# Substitutions at a two-helix, one-loop site on a 2',3'-cyclic phosphodiesterase

The target is the 2',3'-cyclic phosphodiesterase of *Sulfurifustis variabilis*, a member of an enzyme family that opens cyclic phosphates at the ends of RNA. The site considered here poses a mixed chemical problem. Two helices offer greasy side chains interspersed with acidic, basic and histidine residues, and the loop and strand that follow the second helix present polar backbone groups that can accept or donate hydrogen bonds. A binder must therefore cover hydrophobic surface, match charges and satisfy exposed backbone, all within one small footprint.

Target sequence: MVSSRLQAPVVENRYSLWLMPPAPVRGRFADLIAHLSERLGTPRFEPHLTLSGGVFASPADPLARVADLAARHPPVPVRLTHAEYTDAYFRCLYVRAALTPTLHALQCAAAEALGQQPDRDFMPHLSLVYGRLGPERKEHILDAIGRRFDLDFLADRLALYAPEGEPAAWRPVAEFVLSGSP

The starting binder is a 67-residue miniprotein that meets this surface with two β-strands, its second helix and several loops.

Starting binder sequence: PSPEERAAFEREAERLGFRVFVFPGQVRLGLKDPDPTAERRRELREARARLKRRFPGVPLPDKPIDL

Computed backbone of the complex, before any changes:
């Protein structure tokens, strides 16, 4: 009965599953995120769209489950539409993605693969800034960047992260190529 | 745009207080100073509009989103 005495560490078996933009788009967003981070004093992070509701306690063998998920799905079209912001730390400043049937289906399949309920309020987006900023600063940033993105790409991989510590310290557990047949 | 037009755009944008980010088919501007005064903000908006007019071959997106 030794295993039952372990206090559930905050990060033990806790993951976040991400849909990744492809090169070169991934690098371009990484540069923009890094620029904003440097100028604002906010944490850096890898560009992504979160598929499975933030951080979750995973069932056994999450790597095998995500590998199987990735093998069953083709690369997914993503259409970025426009920038928004809120006062929530992890939705500080971001670009929305259109909720298409294909992206919604992937989100549902991801939740099922990981033993989670699909987020009923799924709002796909690519964050540019994490933190707490006043709305006037976000408006200044968007005046220059532009609010309309209208950028399409074919997302070709998933990434499983273990979110330890501050966002800048988050490290990938694994990345998986979306290799399913259309 | 030509390499010469792109380089001229980038030099002018940098001089005006922007950093240039190139995406597929789009150019985005970041602020060097993310906390400008109200007067400086107006100047930056005007500078961005001038960049768009002066370099029409550079795909700088429109500022507002029409809803």
């Amino acid at each position: 009965m030794v295993s039952s005495r372990l206090q559930a560490p905050v990060v033990e078996n806790r993951y976040s599953l991400w849909l990744m933009p492809p090169a070169p788009v991934r690098g371009r967003f990484a540069d923009l995120i890094a620029h904003l981070s440097e100028r604002l004093g906010t944490p850096r992070f890898e560009p992504h769209l979160t598929l499975s509701g933030g951080v979750f306690a995973s069932p056994a063998d999450p790597l095998a489950r995500v590998a199987d998920l990735a093998a069953r799905h083709p690369p997914v079209p993503v259409r970025l539409t426009h920038a928004e912001y809120t006062d929530a730390y992890f939705r500080c400043l971001y670009v929305r993605a259109a909720l298409t049937p294909t992206l919604h289906a992937l989100q549902c399949a991801a939740a099922e693969a990981l033993g989670q309920q699909p987020d009923r309020d799924f709002m796909p987006h690519l964050s540019l800034v994490y933190g707490r900023l006043g709305p006037e600063r976000k408006e200044h940033i968007l005046d220059a960047i532009g609010r309309r993105f209208d950028l399409d790409f074919l997302a070709d991989r998933l990434a499983l992260y273990a979110p330890e510590g501050e966002p800048a310290a988050w490290r990938p557990v694994a990345e998986f190529v979306l290799s399913g047949s259309p | 745009p030509s390499p010469e037009e792109r380089a001229a755009f980038e030099r002018e944008a940098e001089r005006l207080g922007f950093r240039v980010f190139v995406f597929p088919g789009q150019v985005r501007l970041g602020l060097k100073d993310p906390d400008p005064t109200a007067e400086r903000r107006r100047e930056l908006r005007e500078a961005r509009a001038r960049l768009k007019r002066r370099f029409p071959g550079v795909p700088l997106p429109d500022k507002p989103i029409d809803l």

Structures and changes in binding alike are computed predictions, and no measurement has confirmed them. Each candidate below is compared with the running best, which at first is the starting binder.

## R19T with R48Y

With R19T and R48Y introduced together, the predicted affinity of the binder for the target falls sharply. In the running best, R19 on strand 1 lies against target H35, while R48 on helix 2 rests on A144 and its side chain hydrogen-bonds to the backbone of D143 and A144. The model finds no dependable arrangement for the double variant, so its new contacts cannot be read. Tyrosine lacks arginine's charge and its several hydrogen-bonding groups, which may matter at position 48, but the pair does not show which substitution is responsible. The running best is unchanged.

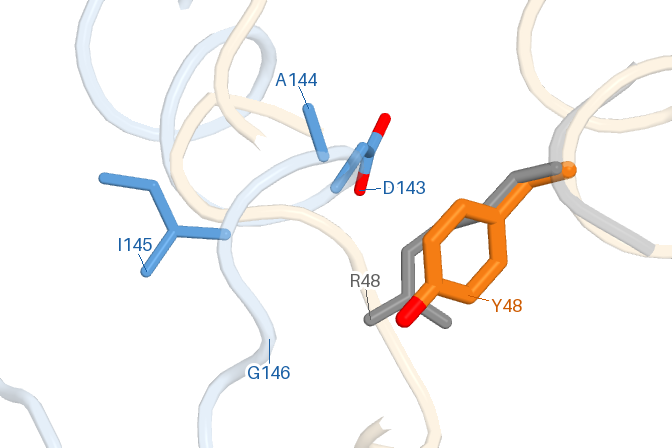
Close-up of R48Y laid onto the earlier design's pose, with the old side chain in gray, the new one in orange and target residues D143, A144, I145 and G146 in blue. Only one of the repeated predictions is pictured each time, with dashes for its possible hydrogen bonds; the text follows the consensus of the predictions, so the two can differ.

## F21L with I65Q

For the binder in complex with the target, the F21L and I65Q variant is predicted to be a strongly affinity-reducing change. F21, on strand 1, covers target D31, L32 and H35; I65, in the C-terminal loop, lies against R147. The variant's placement on the target is not reliably predicted. Both substitutions remove hydrophobic surface, one by shrinking an aromatic ring to an aliphatic chain and the other by introducing a polar amide, and this plausibly weakens the contact. Their shares cannot be separated, and neither is carried forward.

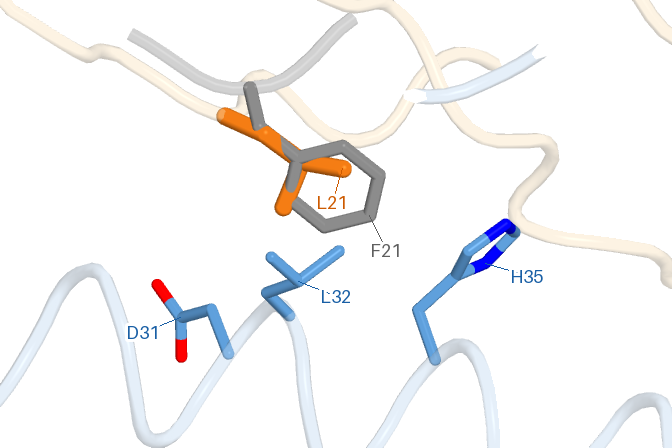
Close-up of F21L, with target residues D31, L32 and H35 drawn.

## G30L

Binding strength for the G30L variant is predicted to be much lower than for the running best. G30 sits on strand 2 and makes only slight contact with target H35. Leucine adds a bulky side chain where glycine has none, and a likely reading is that this part of the interface has no room for it. The model does not settle on a trustworthy complex, so a clash is inferred rather than seen. G30 stays.

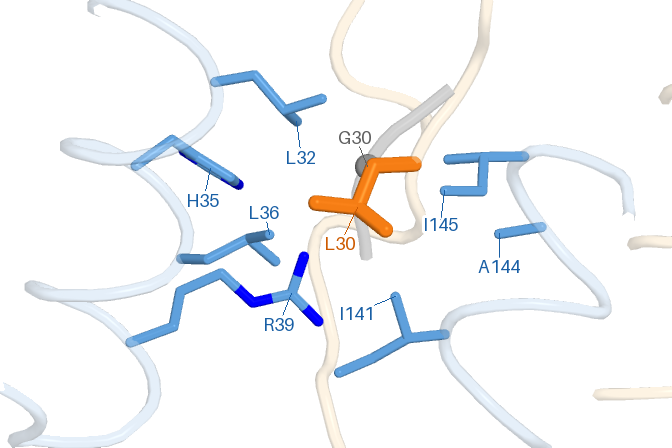
Close-up of G30L, with target residues L32, H35, L36, R39, I141, A144 and I145 drawn.

## R41K

With R41K introduced, the predicted affinity of the binder for the target falls by a large margin. R41, on helix 2, rests against target H140 and forms a salt bridge with D143, although it also lies near the like-charged R147. Lysine keeps the positive charge, so charge alone does not account for the drop. Arginine's larger, flatter end group may suit this mixed surface better, but with no well-defined pose for the variant, the contacts cannot confirm it. The running best keeps R41.

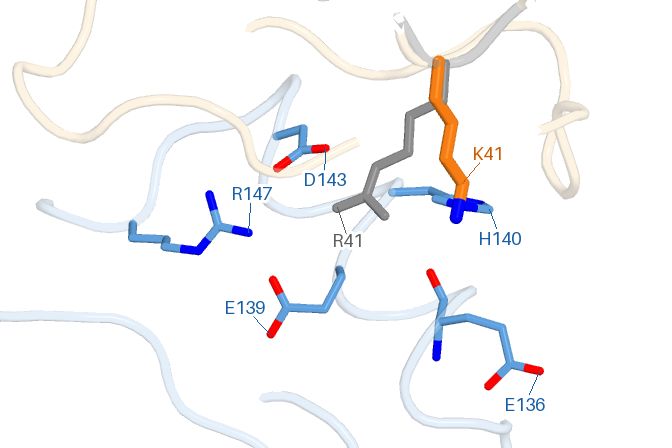
Close-up of R41K laid onto the earlier design's pose, with target residues E136, E139, H140, D143 and R147 drawn.

## Q26F with R41Y

For the binder in complex with the target, the Q26F and R41Y variant is an affinity-reducing change in the prediction, and a large one. Q26, on strand 2, uses its side chain to hydrogen-bond to the backbone of target F149 and D150, while R41 pairs with D143. Phenylalanine cannot make the first interaction and neutral tyrosine cannot make the second, so the loss of polar partners is a reasonable inference. The modelled complex is too uncertain to show what replaces them, or which substitution costs more. Both are dropped.

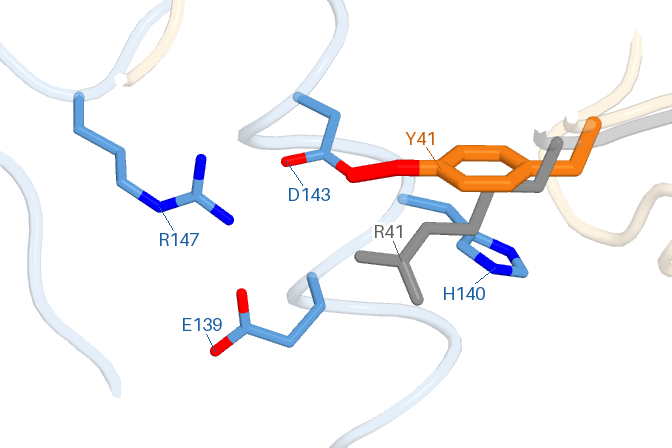
Close-up of R41Y, with target residues E139, H140, D143 and R147 drawn.

## L29V with R41P

Binding strength for the L29V and R41P variant is predicted to be far lower than for the running best. L29, on strand 2, touches target A144 through its side chain and pairs backbone to backbone with I145. R41 again supplies the contact with H140 and the salt bridge to D143. Proline has no charge to offer D143 and is generally disruptive within a helix, which makes R41P a plausible contributor. L29V is not tested apart from it, and the variant's pose is unresolved. The running best stands.

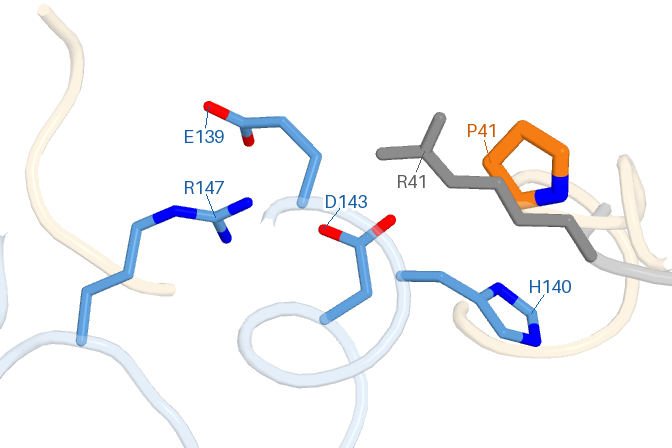
Close-up of R41P, with target residues E139, H140, D143 and R147 drawn.

## V22L

With V22L introduced, the predicted affinity of the binder for the target rises by a plain margin. Position 22 lies on strand 1, where the residue's backbone hydrogen-bonds to target R28. That interaction is the same before and after, and neither side chain has a listed contact with the target. The contacts therefore do not explain the gain. V22L is carried forward, and the binder containing it becomes the running best.

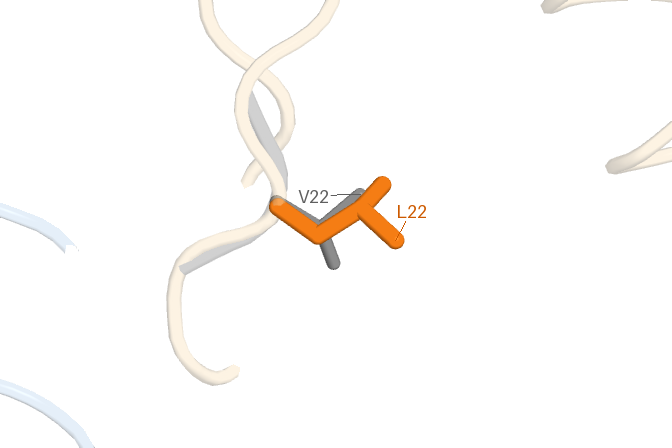
Close-up of V22L, where no target residue is close enough to be drawn.

## R48H

For the binder in complex with the target, the R48H variant is predicted to be a strongly affinity-reducing change. R48 hydrogen-bonds to the backbone of target D143 and A144 and rests on A144; H48 keeps no lasting contact with the target. The binder also shifts. R19 gains a hydrogen bond to H35 and a salt bridge with E38, at the price of nearing the like-charged R39. Meanwhile F18 leaves A144, R28 loses its bond to the backbone of F149, and L29 loses its backbone pairing with I145. Histidine's shorter reach is a likely cause. R48 is retained.

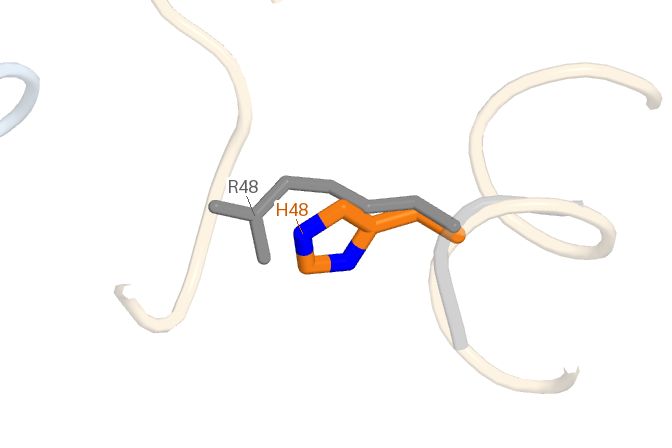
Close-up of R48H with the old binder laid onto the new pose, where no target residue is close enough to be drawn.

## Q26L

Binding strength for the Q26L variant is predicted to be much lower than for the running best. Here position 26 is tested alone. Glutamine's side chain hydrogen-bonds to the backbone of target F149 and D150, and leucine, being nonpolar, cannot. Leaving those backbone groups without their partner is the likeliest reason for the drop, though the variant's own contacts are not predicted with any certainty. Q26 remains in the running best.

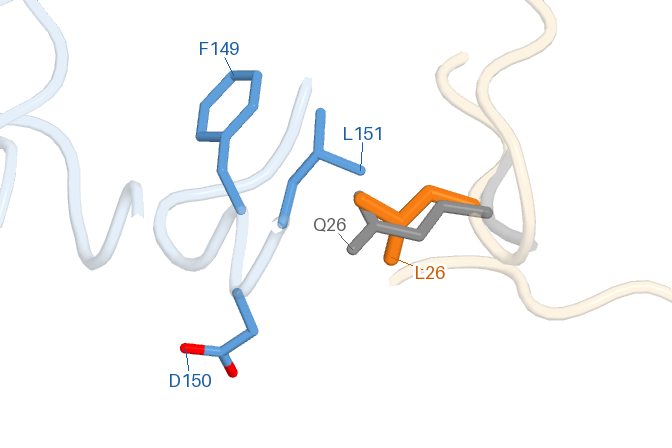
Close-up of Q26L, with target residues F149, D150 and L151 drawn.

## K63N with P64A

With K63N and P64A introduced together, the predicted affinity of the binder for the target rises by a large margin. Both positions lie in the C-terminal loop. K63 has no lasting contact with the target, whereas N63 rests against D143, hydrogen-bonds to its backbone and forms another hydrogen bond with R147. P64 lies against R147, whereas A64 only grazes R148. The new contacts gather at N63, whose compact polar side chain seems well matched to this spot, but the two substitutions arrive together and the gain belongs to the pair. Both are carried forward, alongside V22L, in the new running best.

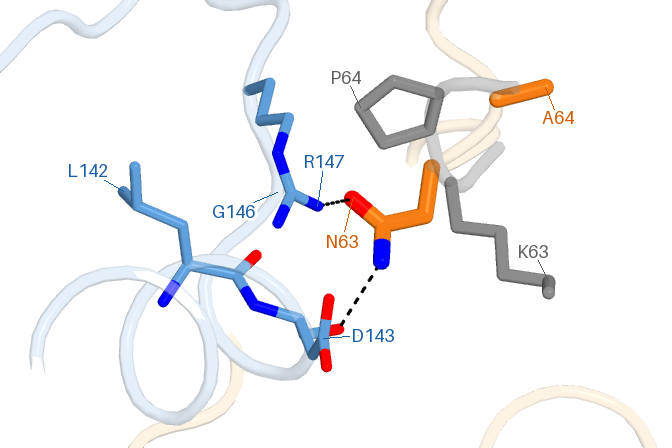
Close-up of K63N and P64A, with target residues L142, D143, G146 and R147 drawn.

## R28M

For the binder in complex with the target, the R28M variant is an affinity-reducing change by prediction, and a large one. On strand 2, the side chain of R28 hydrogen-bonds to the backbone of target I145, R148 and F149 while lying against I145 and F149. M28 keeps the hydrophobic contact and loses every hydrogen bond, which probably accounts for much of the loss. The pose moves too: F18 leaves A144, P24 leaves V25, and Q26 no longer bonds to F149. New contacts from R19 to E38, L31 to R39 and L67 to A144 do not compensate. R28 is kept.

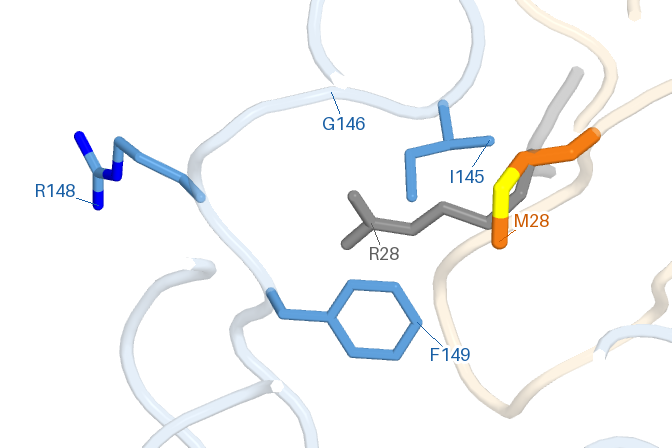
Close-up of R28M, with target residues I145, G146, R148 and F149 drawn.

## N63Y

Binding strength for the N63Y variant is predicted to be far lower than for the running best. Y63 still lies against target D143, but the hydrogen bonds to the D143 backbone and to R147 are gone. R45, on helix 2, also loses its packing against D143, while D35 gains a salt bridge with R137. The larger aromatic side chain appears to be a poor substitute for asparagine's small amide. N63 stays in place.

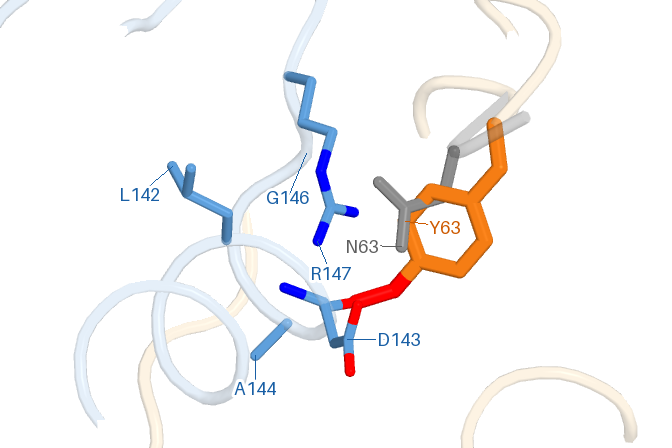
Close-up of N63Y, with target residues L142, D143, A144, G146 and R147 drawn.

## R28F

With R28F introduced, the predicted affinity of the binder for the target falls sharply. The position is the one that hydrogen-bonds to the backbone of target I145, R148 and F149. Phenylalanine could offer hydrophobic surface to I145 and F149, but it has no polar group for the backbone, the same deficit as methionine. The variant's arrangement is not confidently modelled, so this remains an inference. The running best is unchanged.

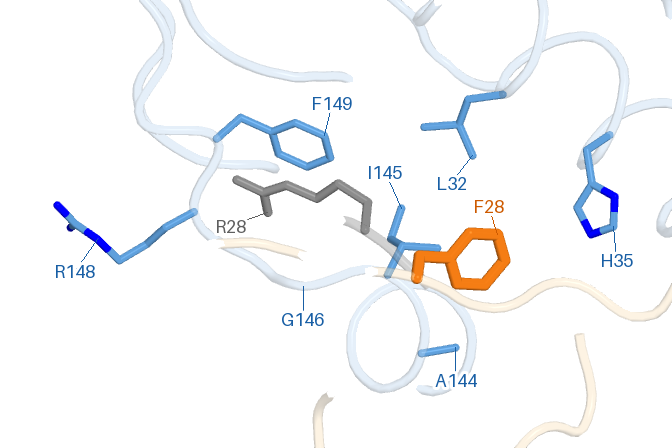
Close-up of R28F, with target residues L32, H35, A144, I145, G146, R148 and F149 drawn.

## Q26Y with I65F

For the binder in complex with the target, the Q26Y and I65F variant is predicted to be an affinity-reducing change of plain size. Y26 hydrogen-bonds to target R148 but gives up the backbone of F149 and D150. F65 keeps the contact with R147 and adds one with H82. Elsewhere, F18 leaves A144, P24 leaves V25 and P34 leaves L40. One polar contact in place of the backbone bonds may be a poor exchange, though the effects of the two substitutions are not separated. Neither is adopted.

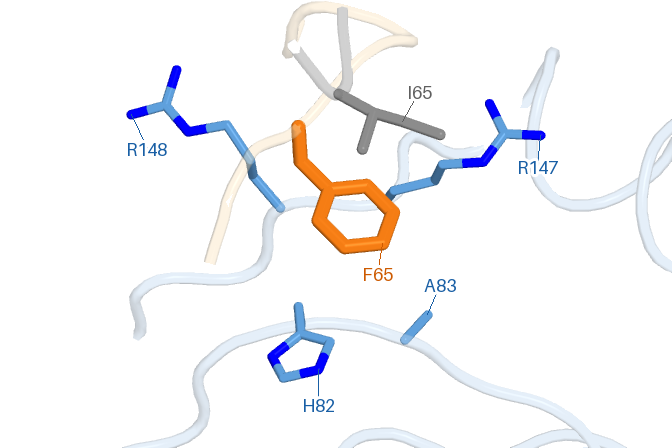
Close-up of I65F, with target residues H82, A83, R147 and R148 drawn.

## R19N with N63E

Binding strength for the R19N and N63E variant is predicted to be much lower than for the running best. R19 lies against target H35, and N63 holds D143 and R147 through hydrogen bonds. Glutamate places a negative charge near the acidic D143, so repulsion is a plausible cost. No reliable complex emerges to test that idea, and the part played by R19N is unknown. Both original residues stay.

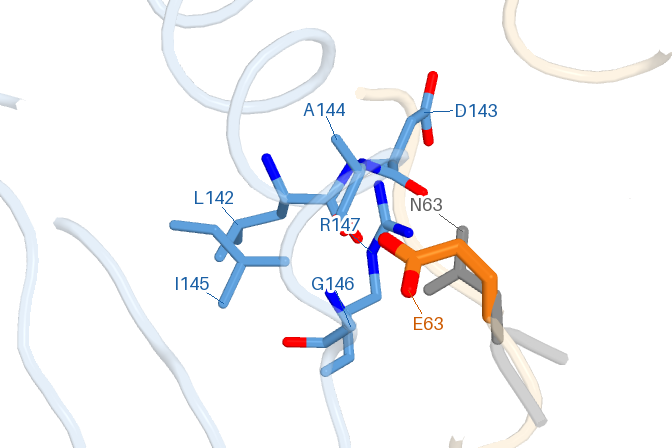
Close-up of N63E laid onto the earlier design's pose, with target residues L142, D143, A144, I145, G146 and R147 drawn.

## F21M with D35K

With F21M and D35K introduced together, the predicted affinity of the binder for the target falls by a large margin. M21 still covers target L32 and H35 but loses D31. In the loop after strand 2, D35 rests against R137, while K35 hardly meets it; two positive charges facing each other probably disfavor that contact. P24, R28 and L29 lose their packing on V25, I145 and A144 respectively. L31 gains R39 and I141, and P36 gains E136, without rescuing the prediction. The shares are unresolved, and the running best stands.

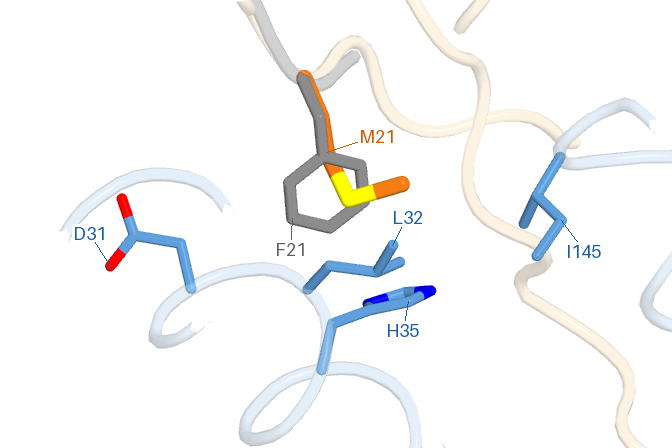
Close-up of F21M, with target residues D31, L32, H35 and I145 drawn.

## F23W with Q26M

For the binder in complex with the target, the F23W and Q26M variant is predicted to be a strongly affinity-reducing change. F23, on strand 1, covers target R28, F29 and L32, and Q26 bonds to the backbone of F149 and D150. Methionine cannot supply that polar interaction, a likely part of the loss. Whether the larger tryptophan also hurts is not isolated, and the model gives no dependable pose. Neither substitution is carried forward.

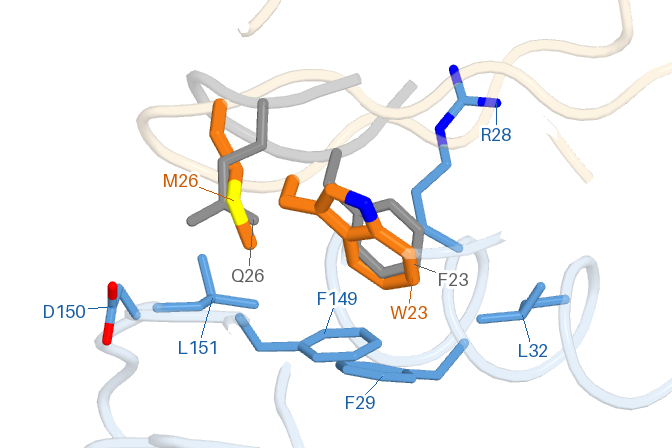
Close-up of F23W and Q26M, with target residues R28, F29, L32, F149, D150 and L151 drawn.

## The best design overall

The best design carries V22L, K63N and P64A. Its predicted binding is far stronger than that of the starting binder, and its interface is modelled with confidence.

Final binder sequence: PSPEERAAFEREAERLGFRVFLFPGQVRLGLKDPDPTAERRRELREARARLKRRFPGVPLPDNAIDL

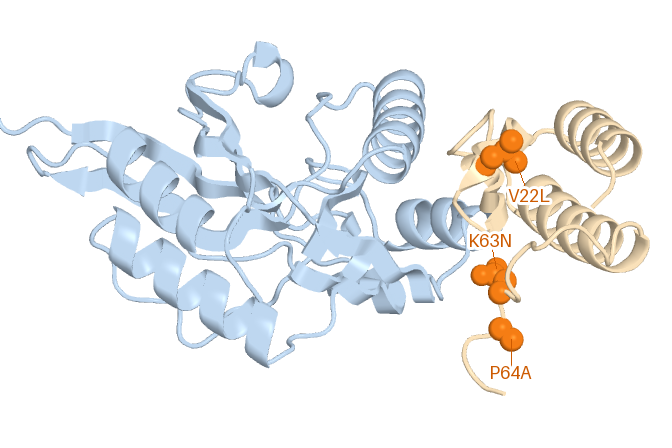
The whole final complex, with the target in pale blue, the binder in pale orange and the side chains that differ from the start shown as orange spheres.

## What this target wants from a binder

The predictions favor a binder that satisfies the target's exposed backbone with polar side chains. At position 28, arginine serves the backbone of I145, R148 and F149, and neither methionine nor phenylalanine replaces it. At position 26, glutamine serves F149 and D150; leucine alone is strongly unfavorable, and the aromatic and methionine variants, each tested with a partner, also fall. At position 48, arginine reaches the backbone of D143 and A144, and histidine does not hold that contact.

Around D143, the predictions favor arginine at position 41, where even lysine is costly, and asparagine at position 63, where tyrosine is costly. Glutamate at 63 also fares badly, but only alongside R19N. The gain from asparagine itself came with P64A, so its exact share is open.

Hydrophobic cover over the first helix comes from F21 and F23. Every variant at these positions is predicted to be weaker, but always in company, so keeping phenylalanine is the cautious choice rather than a proven need. The same caution applies to R19, L29, D35 and I65. Glycine suits position 30, where leucine is unfavorable, and leucine is preferred to valine at position 22 for reasons the contacts do not reveal.

What to avoid, on these predictions, is trading a side chain that bonds to the target's backbone for a greasy one, or adding bulk where the binder lies close. Extra contacts elsewhere seldom make up for such losses.